# Nanobody variants against VIH-MIH family peptide 1

The target is VIH-MIH family peptide 1 from Oratosquilla oratoria.

Target sequence: MIQRSWLAATLLVFVFVSWHETKVEGSIYFRDHFFFCRGRSTYPDLYTNLARVCEDCQNLTRDKSVYLKCRENCFVNEIFLTCMGVLMIPDNVQHQYRKNVSIIQEGRR

Starting nanobody, numbered sequentially along the chain: QVQLVESGGGLVQAGGSLRLSCAASGFNDPISIVAWYRQAPGKEREWVAAIIPPSGETKYADSVKGRFTISRDNAKNTVYLQMNSLKPEDTAVYYCYVISDDNYWGQGTQVTVSA

The two are predicted to dock like this:
Amino acid sequence: MIQRSWLAATLLVFVFVSWHETKVEGSIYFRDHFFFCRGRSTYPDLYTNLARVCEDCQNLTRDKSVYLKCRENCFVNEIFLTCMGVLMIPDNVQHQYRKNVSIIQEGRR
Amino acid sequence: QVQLVESGGGLVQAGGSLRLSCAASGFNDPISIVAWYRQAPGKEREWVAAIIPPSGETKYADSVKGRFTISRDNAKNTVYLQMNSLKPEDTAVYYCYVISDDNYWGQGTQVTVSA
């Protein structure tokens, strides 16, 4: 027996959550995370290397929320840029990381 | 409500000094980083310096290291950027950027360094 009402309720919950989230900063984050960072699963090594910047930044600042904020919008944010600076990452490596962000952001090389 | 107010910008001759201030108010959560950014006309916004309040550590971009000093007055909840040996390439709008419960930008203060 197909539970059409359960499937429809599940789809409506996702739609309502997404619609509700567009009125709140969290909905912008949710949408961008799933649709803006398309190369995350395709290029896991690139994503892992960029996420390590955010992990090291969290350790430096002693603030767990920095890890999440640093990764927002597929690393396209000023927190990620600030983190590269405070970790004293060389300028040429920072440039390479920004290129890697473009790759995972668009989901292609 | 959170407010960041930059001050101390102005016009100065090359080799001169300025002290920028960033007064923070209305924060209910601890501040994790205070950074200075700058943006010259036609260029991307560039990180300049940061202080990390929990540890007191300070960090500087290579282009300003040895000339700029960031410091914090905990009693006034104010962060300073002392800028010495200023060069024409330091000309920009300087922005205070704070990471706390959210991230906040100041309105900016103009620094102009004439040859």
């Amino acid at each position: 027996m197909i539970q059409r009402s359960w499937l429809a309720a599940t789809l409506l919950v996702f739609v309502f959550v997404s619609w509700h989230e567009t009125k709140v900063e969290g909905s912008i984050y949710f949408r961008d995370h799933f649709f803006f960072c398309r190369g995350r699963s395709t290029y896991p090594d690139l994503y892992t290397n960029l996420a390590r910047v955010c992990e090291d930044c969290q350790n430096l600042t002693r603030d767990k929320s920095v890890y999440l904020k640093c990764r927002e919008n597929c690393f396209v944010n000023e927190i990620f840029l600030t983190c590269m600076g405070v970790l004293m990452i060389p300028d040429n490596v920072q440039h390479q990381y920004r290129k890697n962000v473009s790759i995972i952001q668009e989901g292609r090389r | 409500q959170v407010q960041l107010v930059e001050s101390g910008g102005g016009l100065v001759q090359a080799g001169g000094s300025l002290r920028l201030s960033c007064a923070a108010s209305g924060f209910n959560d601890p501040i994790s980083i205070v950074a200075w950014y700058r943006q010259a006309p036609g260029k991307e916004r560039e990180w300049v310096a940061a202080i990390i309040p929990p540890s007191g550590e300070t960090k500087y971009a290579d282009s300003v290291k040895g000339r700029f000093t960031i410091s914090r007055d905990n009693a006034k909840n104010t962060v300073y950027l002392q800028m010495n040996s200023l060069k024409p390439e330091d000309t920009a709008v300087y922005y205070c950027y704070v990471i706390s419960d959210d991230n906040y930008w100041g309105q900016g203060t103009q620094v102009t360094v004439s040859a």

All structures and outcomes here come from computation, and no affinity has been measured.

Variant 1. Y97W enlarges an aromatic residue in CDR3 of the starting design, which serves as the reference. Y97 rests against E78 and I79 of the target. The mutation is predicted to weaken the interaction, and it is not kept. W97 retains those contacts and also reaches the target's T82, but the binder's N103 loses its hold on I79. The larger ring may crowd a patch that several binder residues share.

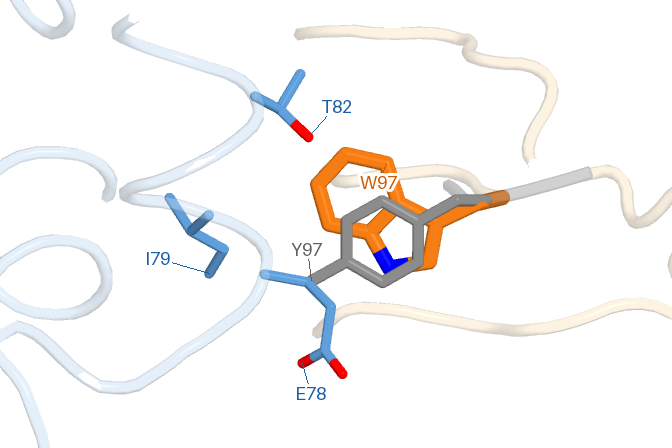
Y97W beside target residues E78, I79 and T82, with the old side chain in gray, the new one in orange and the target's residues in blue. Throughout, dashed lines are the polar contacts of just the one model drawn; a bond that most other predictions lack is treated as absent in the text.

Variant 2. Y97W is combined with P54D in CDR2 and with S100E and D101Y in CDR3. In the reference, P54 grazes the target's T61 and R62, while S100 and D101 form backbone hydrogen bonds with its K69. The computed verdict is strongly detrimental, and the set is dropped. The complex cannot be modelled reliably, so there are no new contacts to read. Y97W is unfavorable alone, but its share of this larger loss is unknown.

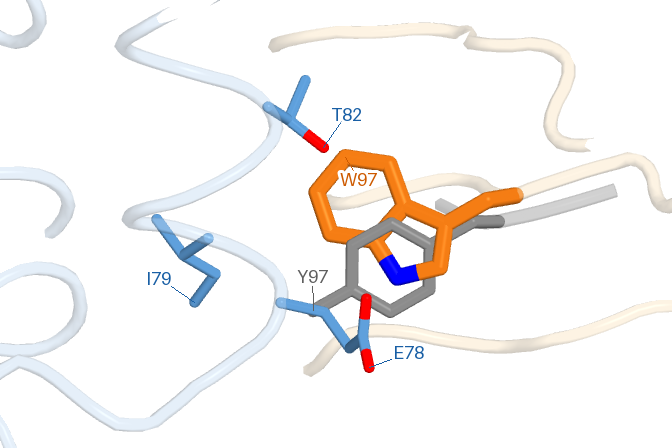
Y97W with target residues E78, I79 and T82.

Variant 3. This variant carries S32N and I33T in CDR1, K59R in CDR2 and I99L in CDR3. S32 sits against the target's D63 and hydrogen bonds to it, I33 lies on T61 and T82, K59 on V86 and M88, and I99 on I79. Modelled with the target, the variant appears to be a weaker binder, so the reference stands. R59 adds a hydrogen bond to the backbone of V86, and L99 spreads over T61, V66, I79 and T82, but N32 and T33 keep only faint contact with D63 and T61, respectively. The binder's D101 gains a hydrogen bond to S65 while nearing the like charge of D63, and S100 loses its bond to K69. The losses in CDR1 may outweigh the gains, though the mutations cannot be judged separately here.

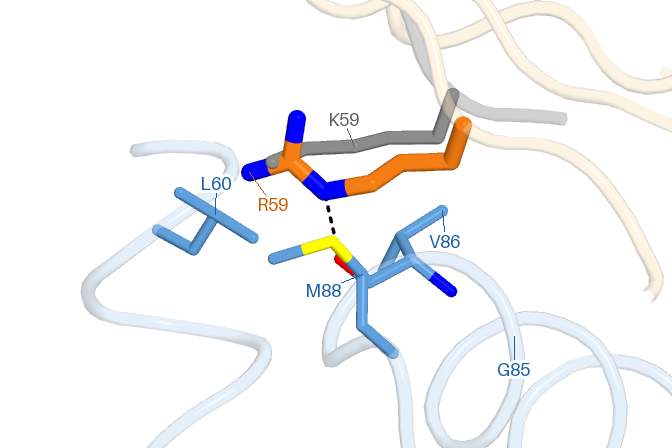
K59R with target residues L60, G85, V86 and M88.

Variant 4. Y97T replaces the CDR3 ring that covers the target's E78 and I79 with a short, branched side chain. The prediction is a much weaker interaction, and the mutation is discarded. No dependable binding mode emerges. Threonine probably cannot reach across the surface that tyrosine covers. Since tryptophan also does worse, the site seems to suit a ring of about tyrosine's size.

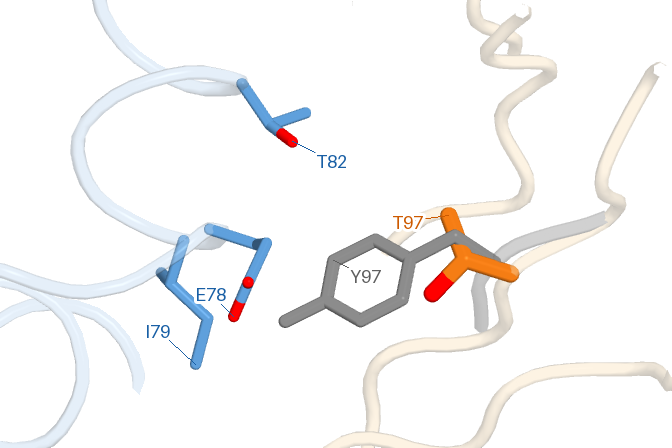
Y97T superimposed on the reference pose, with target residues E78, I79 and T82.

Variant 5. S32N is now tested alone, exchanging the CDR1 hydroxyl that bonds to the target's D63 for a larger amide. It scores as detrimental to predicted binding and is not kept. N32 still hydrogen bonds to D63 and lies against T61, D63 and V66, so the contacts do not explain the loss. One possibility is that the small serine lets the loop settle more comfortably.

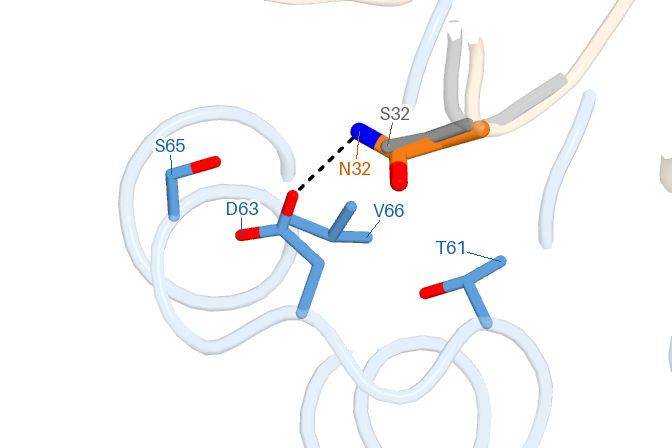
S32N with target residues T61, D63, S65 and V66.

Variant 6. The mutations are A35I in CDR1, E57K in CDR2, and S100E and N103Y in CDR3. A35 and E57 only brush the target's T82 and L60, respectively, while the backbone of S100 bonds to K69 and N103 leans on I79. In the model this variant looks like a far weaker binder, and the reference is unchanged. Its placement on the target is too uncertain to interpret. Added bulk near T82 and I79 could be responsible, as could the altered charges. S100E also appears in variant 2, but is never tested alone.

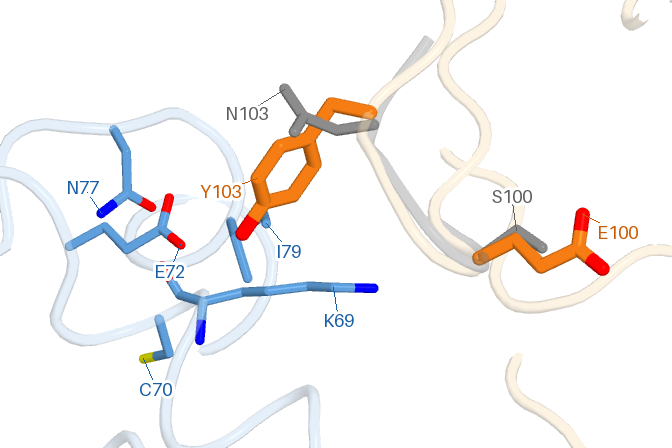
N103Y and S100E superimposed on the reference pose, with target residues K69, C70, E72, N77 and I79.

Variant 7. S32E puts a carboxylate in place of the CDR1 serine that hydrogen bonds to the target's D63. It is expected to weaken the interaction severely and is set aside. The prediction yields no trustworthy complex. Glutamate would remove a hydrogen bond donor and bring a negative charge up to D63. That may be why it costs more than the neutral asparagine, although both are larger than serine.

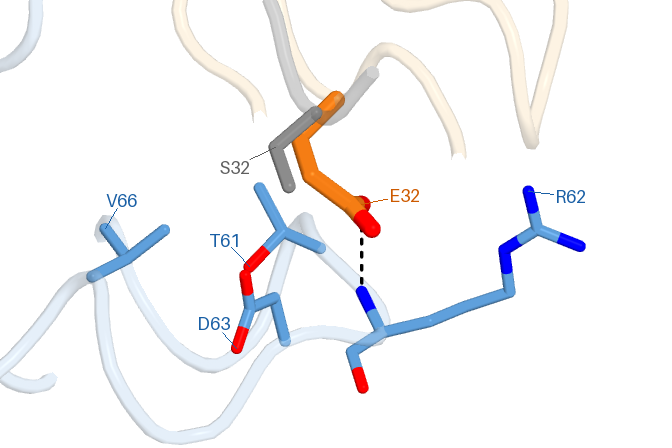
S32E with target residues T61, R62, D63 and V66.

Variant 8. E57D shortens an acidic CDR2 side chain that has only marginal contact with the target's L60. The computed effect is inconsequential, and the reference keeps E57. D57 makes the same glancing contact. With the charge preserved and little surface buried, side-chain length probably matters little here.

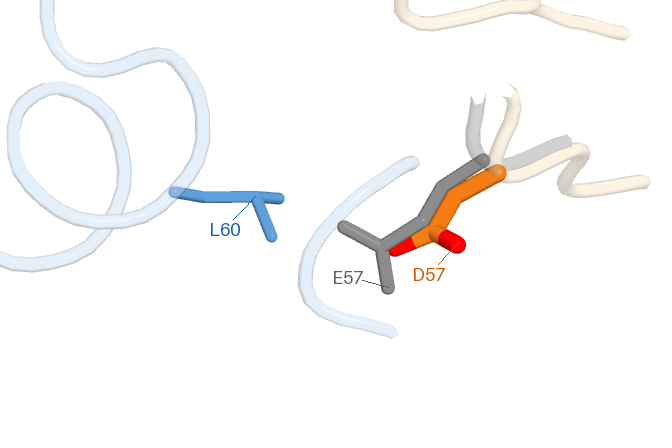
E57D with target residue L60.

Variant 9. P54M, S55T and E57P in CDR2 come together with N103F in CDR3. The original CDR2 residues skim the target, P54 at T61 and R62, S55 at R62 and E57 at L60, while N103 rests on I79. The modelled variant seems to bind far more weakly and is not carried forward. It has no well-defined position on the target. Proline at 57 might distort CDR2, or a ring at 103 might crowd I79, as suspected in variant 6, but neither change is isolated.

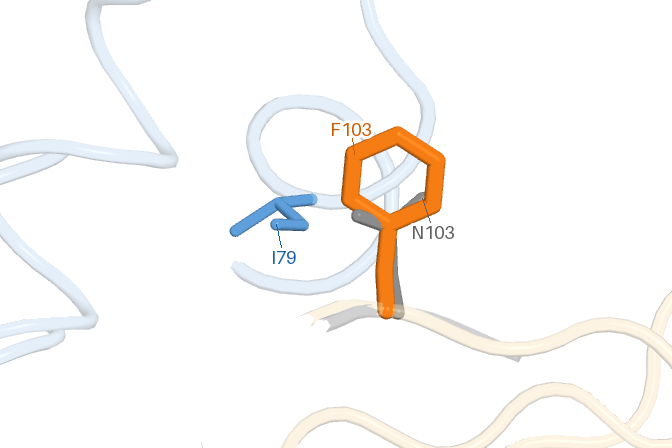
N103F with target residue I79.

Variant 10. I33E introduces a charge in CDR1, where isoleucine lies against the target's T61 and T82. The mutation is predicted to weaken the interaction greatly, so I33 stays. No credible arrangement of the complex is found. The likely reason is that isoleucine covers the methyl groups of these threonines, whereas glutamate would have to shed water without a positive partner to compensate. The smaller, more polar threonine also loses contact here in variant 3.

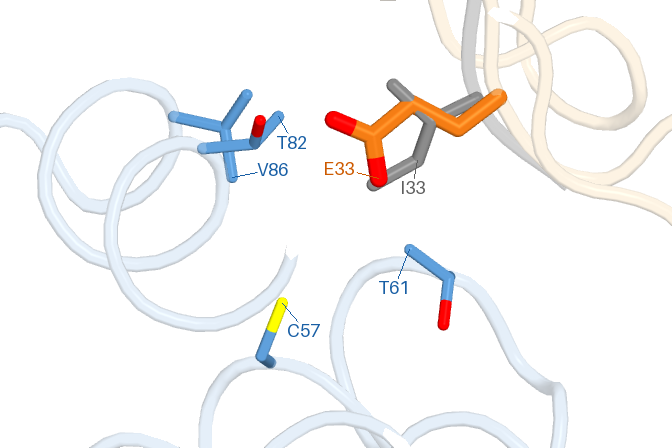
I33E superimposed on the reference pose, with target residues C57, T61, T82 and V86.

Variant 11. P54I replaces a CDR2 proline that lightly touches the target's T61 and R62. The computed verdict is beneficial, and this variant becomes the reference. I54 now sits firmly against R62. Its branched hydrocarbon probably reaches the nonpolar stem of the arginine better than the compact proline ring does. Removing proline may also give the loop more freedom to adjust.

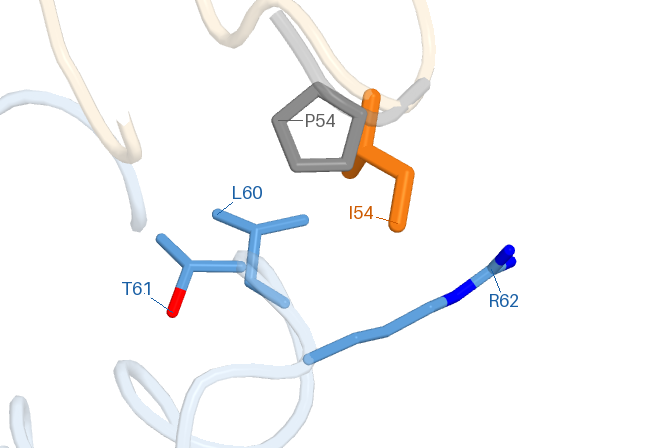
P54I with target residues L60, T61 and R62.

Variant 12. N103D, made on the P54I background, adds a negative charge to the CDR3 residue that leans on the target's I79, with little change in size. In the modelled complex it appears to give a stronger binder, and it becomes the new reference. D103 stays on I79, and the binder's Y97 gains a hydrogen bond to that residue's backbone. However, D103 lies near the like charge of E78, the binder's Y37 loses its bond to the E78 backbone, and S100 loses its bond to K69. A small repositioning of CDR3 may help, but these mixed contacts do not clearly account for the gain.

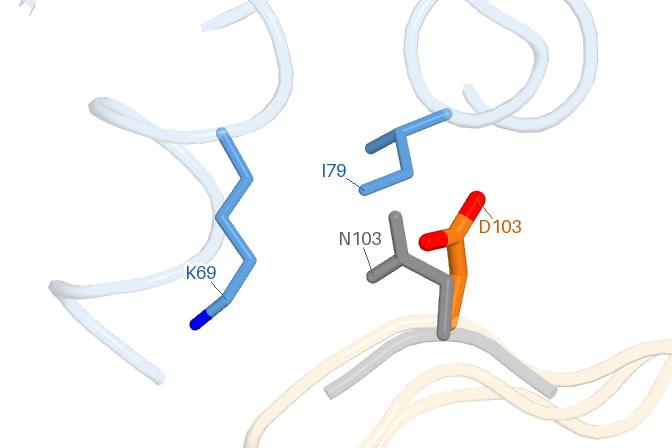
N103D with target residues K69 and I79.

Variant 13. D101E lengthens an acidic CDR3 residue whose backbone hydrogen bonds to the target's K69. It is predicted to leave the interaction essentially unchanged and is not adopted. E101 loses the bond and only grazes S65 and K69. This suggests that the bond contributes little, and that a longer acid at this position finds no useful salt bridge.

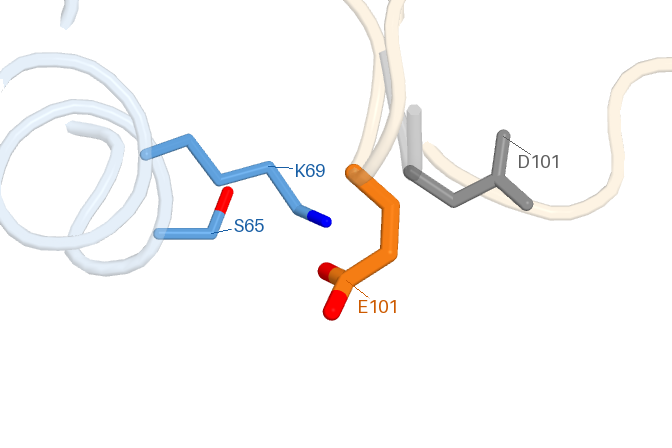
D101E with target residues S65 and K69.

Variant 14. D29H in CDR1 and P53S in CDR2 are combined with D101G and D103G in CDR3. Neither D29 nor P53 has a lasting contact with the target. D101 bonds through its backbone to K69, and D103 rests on I79 near E78. The set scores as beneficial to predicted binding, and all its mutations pass into the reference.

H29 hydrogen bonds to the target's D63 and S65, S53 makes no persistent contact, and the glycines touch the target only lightly. Elsewhere in the binder, D102 forms a salt bridge with K69, I54 extends onto T61, and Y97 trades its hydrogen bond to the I79 backbone for packing against that residue. Removing acids near the target's D63 and E78 may ease repulsion, and the glycines may let CDR3 turn D102 toward K69. No single mutation can be given the credit.

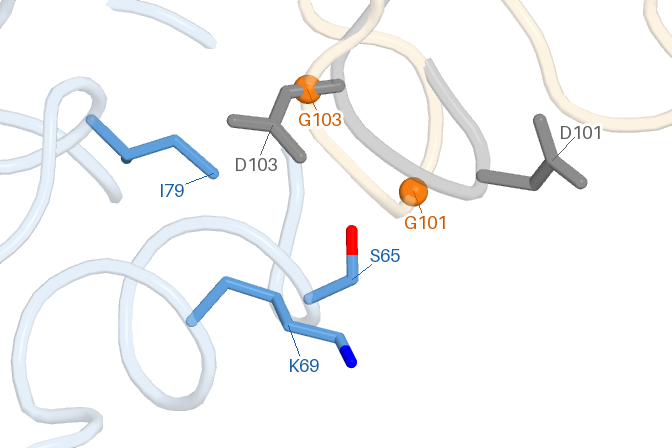
D101G and D103G with target residues S65, K69 and I79.

Variant 15. H29S removes the CDR1 imidazole that hydrogen bonds to the target's D63 and S65. Modelled with the target, the variant seems no different as a binder, and the reference keeps H29. S29 makes no steady contact, so the histidine's bonds appear dispensable. If position 29 contributes to the gain in variant 14, it may do so through loss of the aspartate's charge, which histidine and serine both achieve.

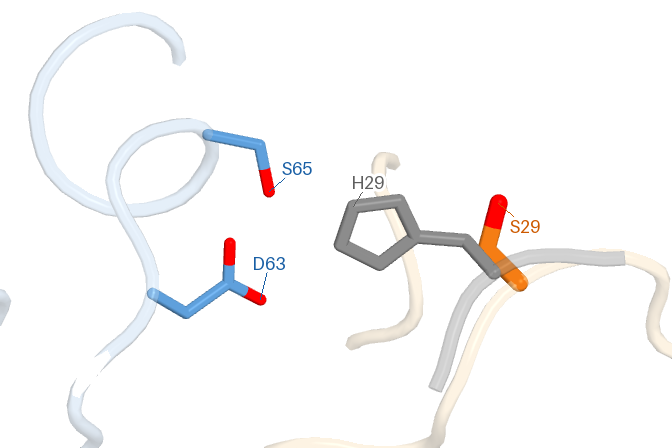
H29S with target residues D63 and S65.

Variant 16. P30R and S32F in CDR1 are joined by E57F in CDR2 and Y97W in CDR3. P30 brushes the target's D63, S32 bonds to D63 and lies on T61, E57 grazes L60, and Y97 covers E78 and I79. Together the mutations are predicted to weaken the interaction greatly, and none is kept. The model cannot settle on a bound arrangement. This fits the earlier losses from enlarging positions 32 and 97, although the contribution of each mutation is unresolved.

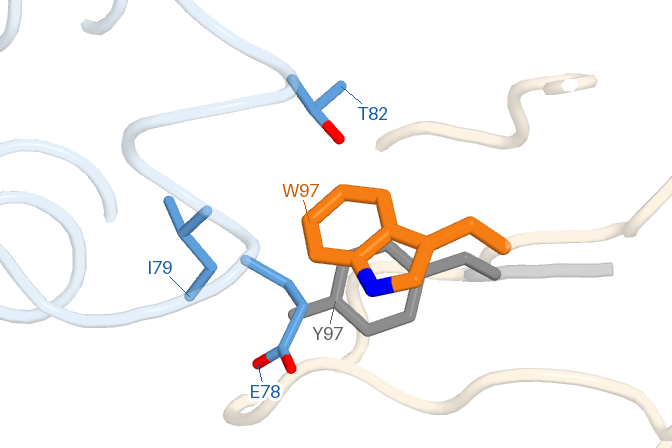
Y97W with target residues E78, I79 and T82.

The best design overall is variant 14, which differs from the start by D29H, P53S, P54I, D101G and N103G, the last reached by way of aspartate. Its modelled interface is confident, and it is predicted to bind far better than the starting nanobody.

Final sequence: QVQLVESGGGLVQAGGSLRLSCAASGFNHPISIVAWYRQAPGKEREWVAAIISISGETKYADSVKGRFTISRDNAKNTVYLQMNSLKPEDTAVYYCYVISGDGYWGQGTQVTVSA

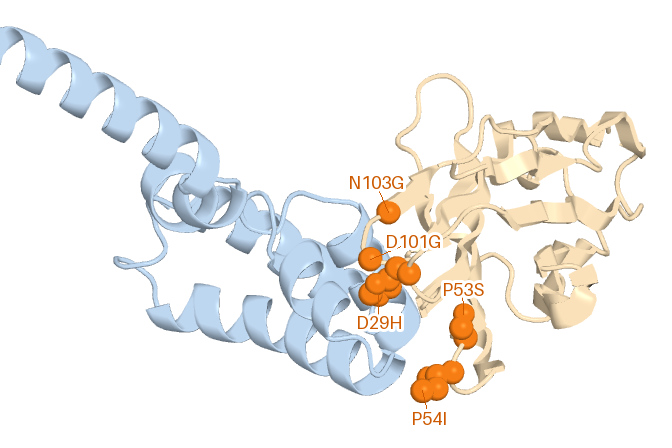
The whole final complex, with the target in pale blue, the binder in pale orange and the side chains that differ from the start as orange spheres.

The predictions favor a binder that covers the target's helical surface around T61, I79, T82 and V86 with closely fitting, largely nonpolar side chains. The clearest preferences are for hydrophobic isoleucine at binder position 33, tyrosine at 97 over E78 and I79, and a small hydrogen bond donor, serine, at 32 beside D63. Isoleucine at 54 improves on proline against R62. The binder's I99 lies on I79 and T82, and its K59 on V86 and M88, but neither position is tested alone.

Other contacts in the final model are never varied, so their importance is inferred from the structure. The binder's Y37 hydrogen bonds to T82 and the E78 backbone, while W47, I52 and W105 rest on G85, L60 and E78, respectively. Its E44 and D102 form salt bridges with the target's R98 and K69. The binder's D62 remains near the like charge of the target's D91.

Positions 29, 57 and 101 tolerate the single substitutions tried, and the best design has glycine at both 101 and 103. The models argue against an acid at 32 or 33, a larger side chain at 32, and either tryptophan or threonine at 97. Aromatic residues at 103 are also suspect, though they appear only alongside other mutations. Extra contacts alone are a poor guide on this target, since W97 and N32 both touch more of it and still lower predicted binding.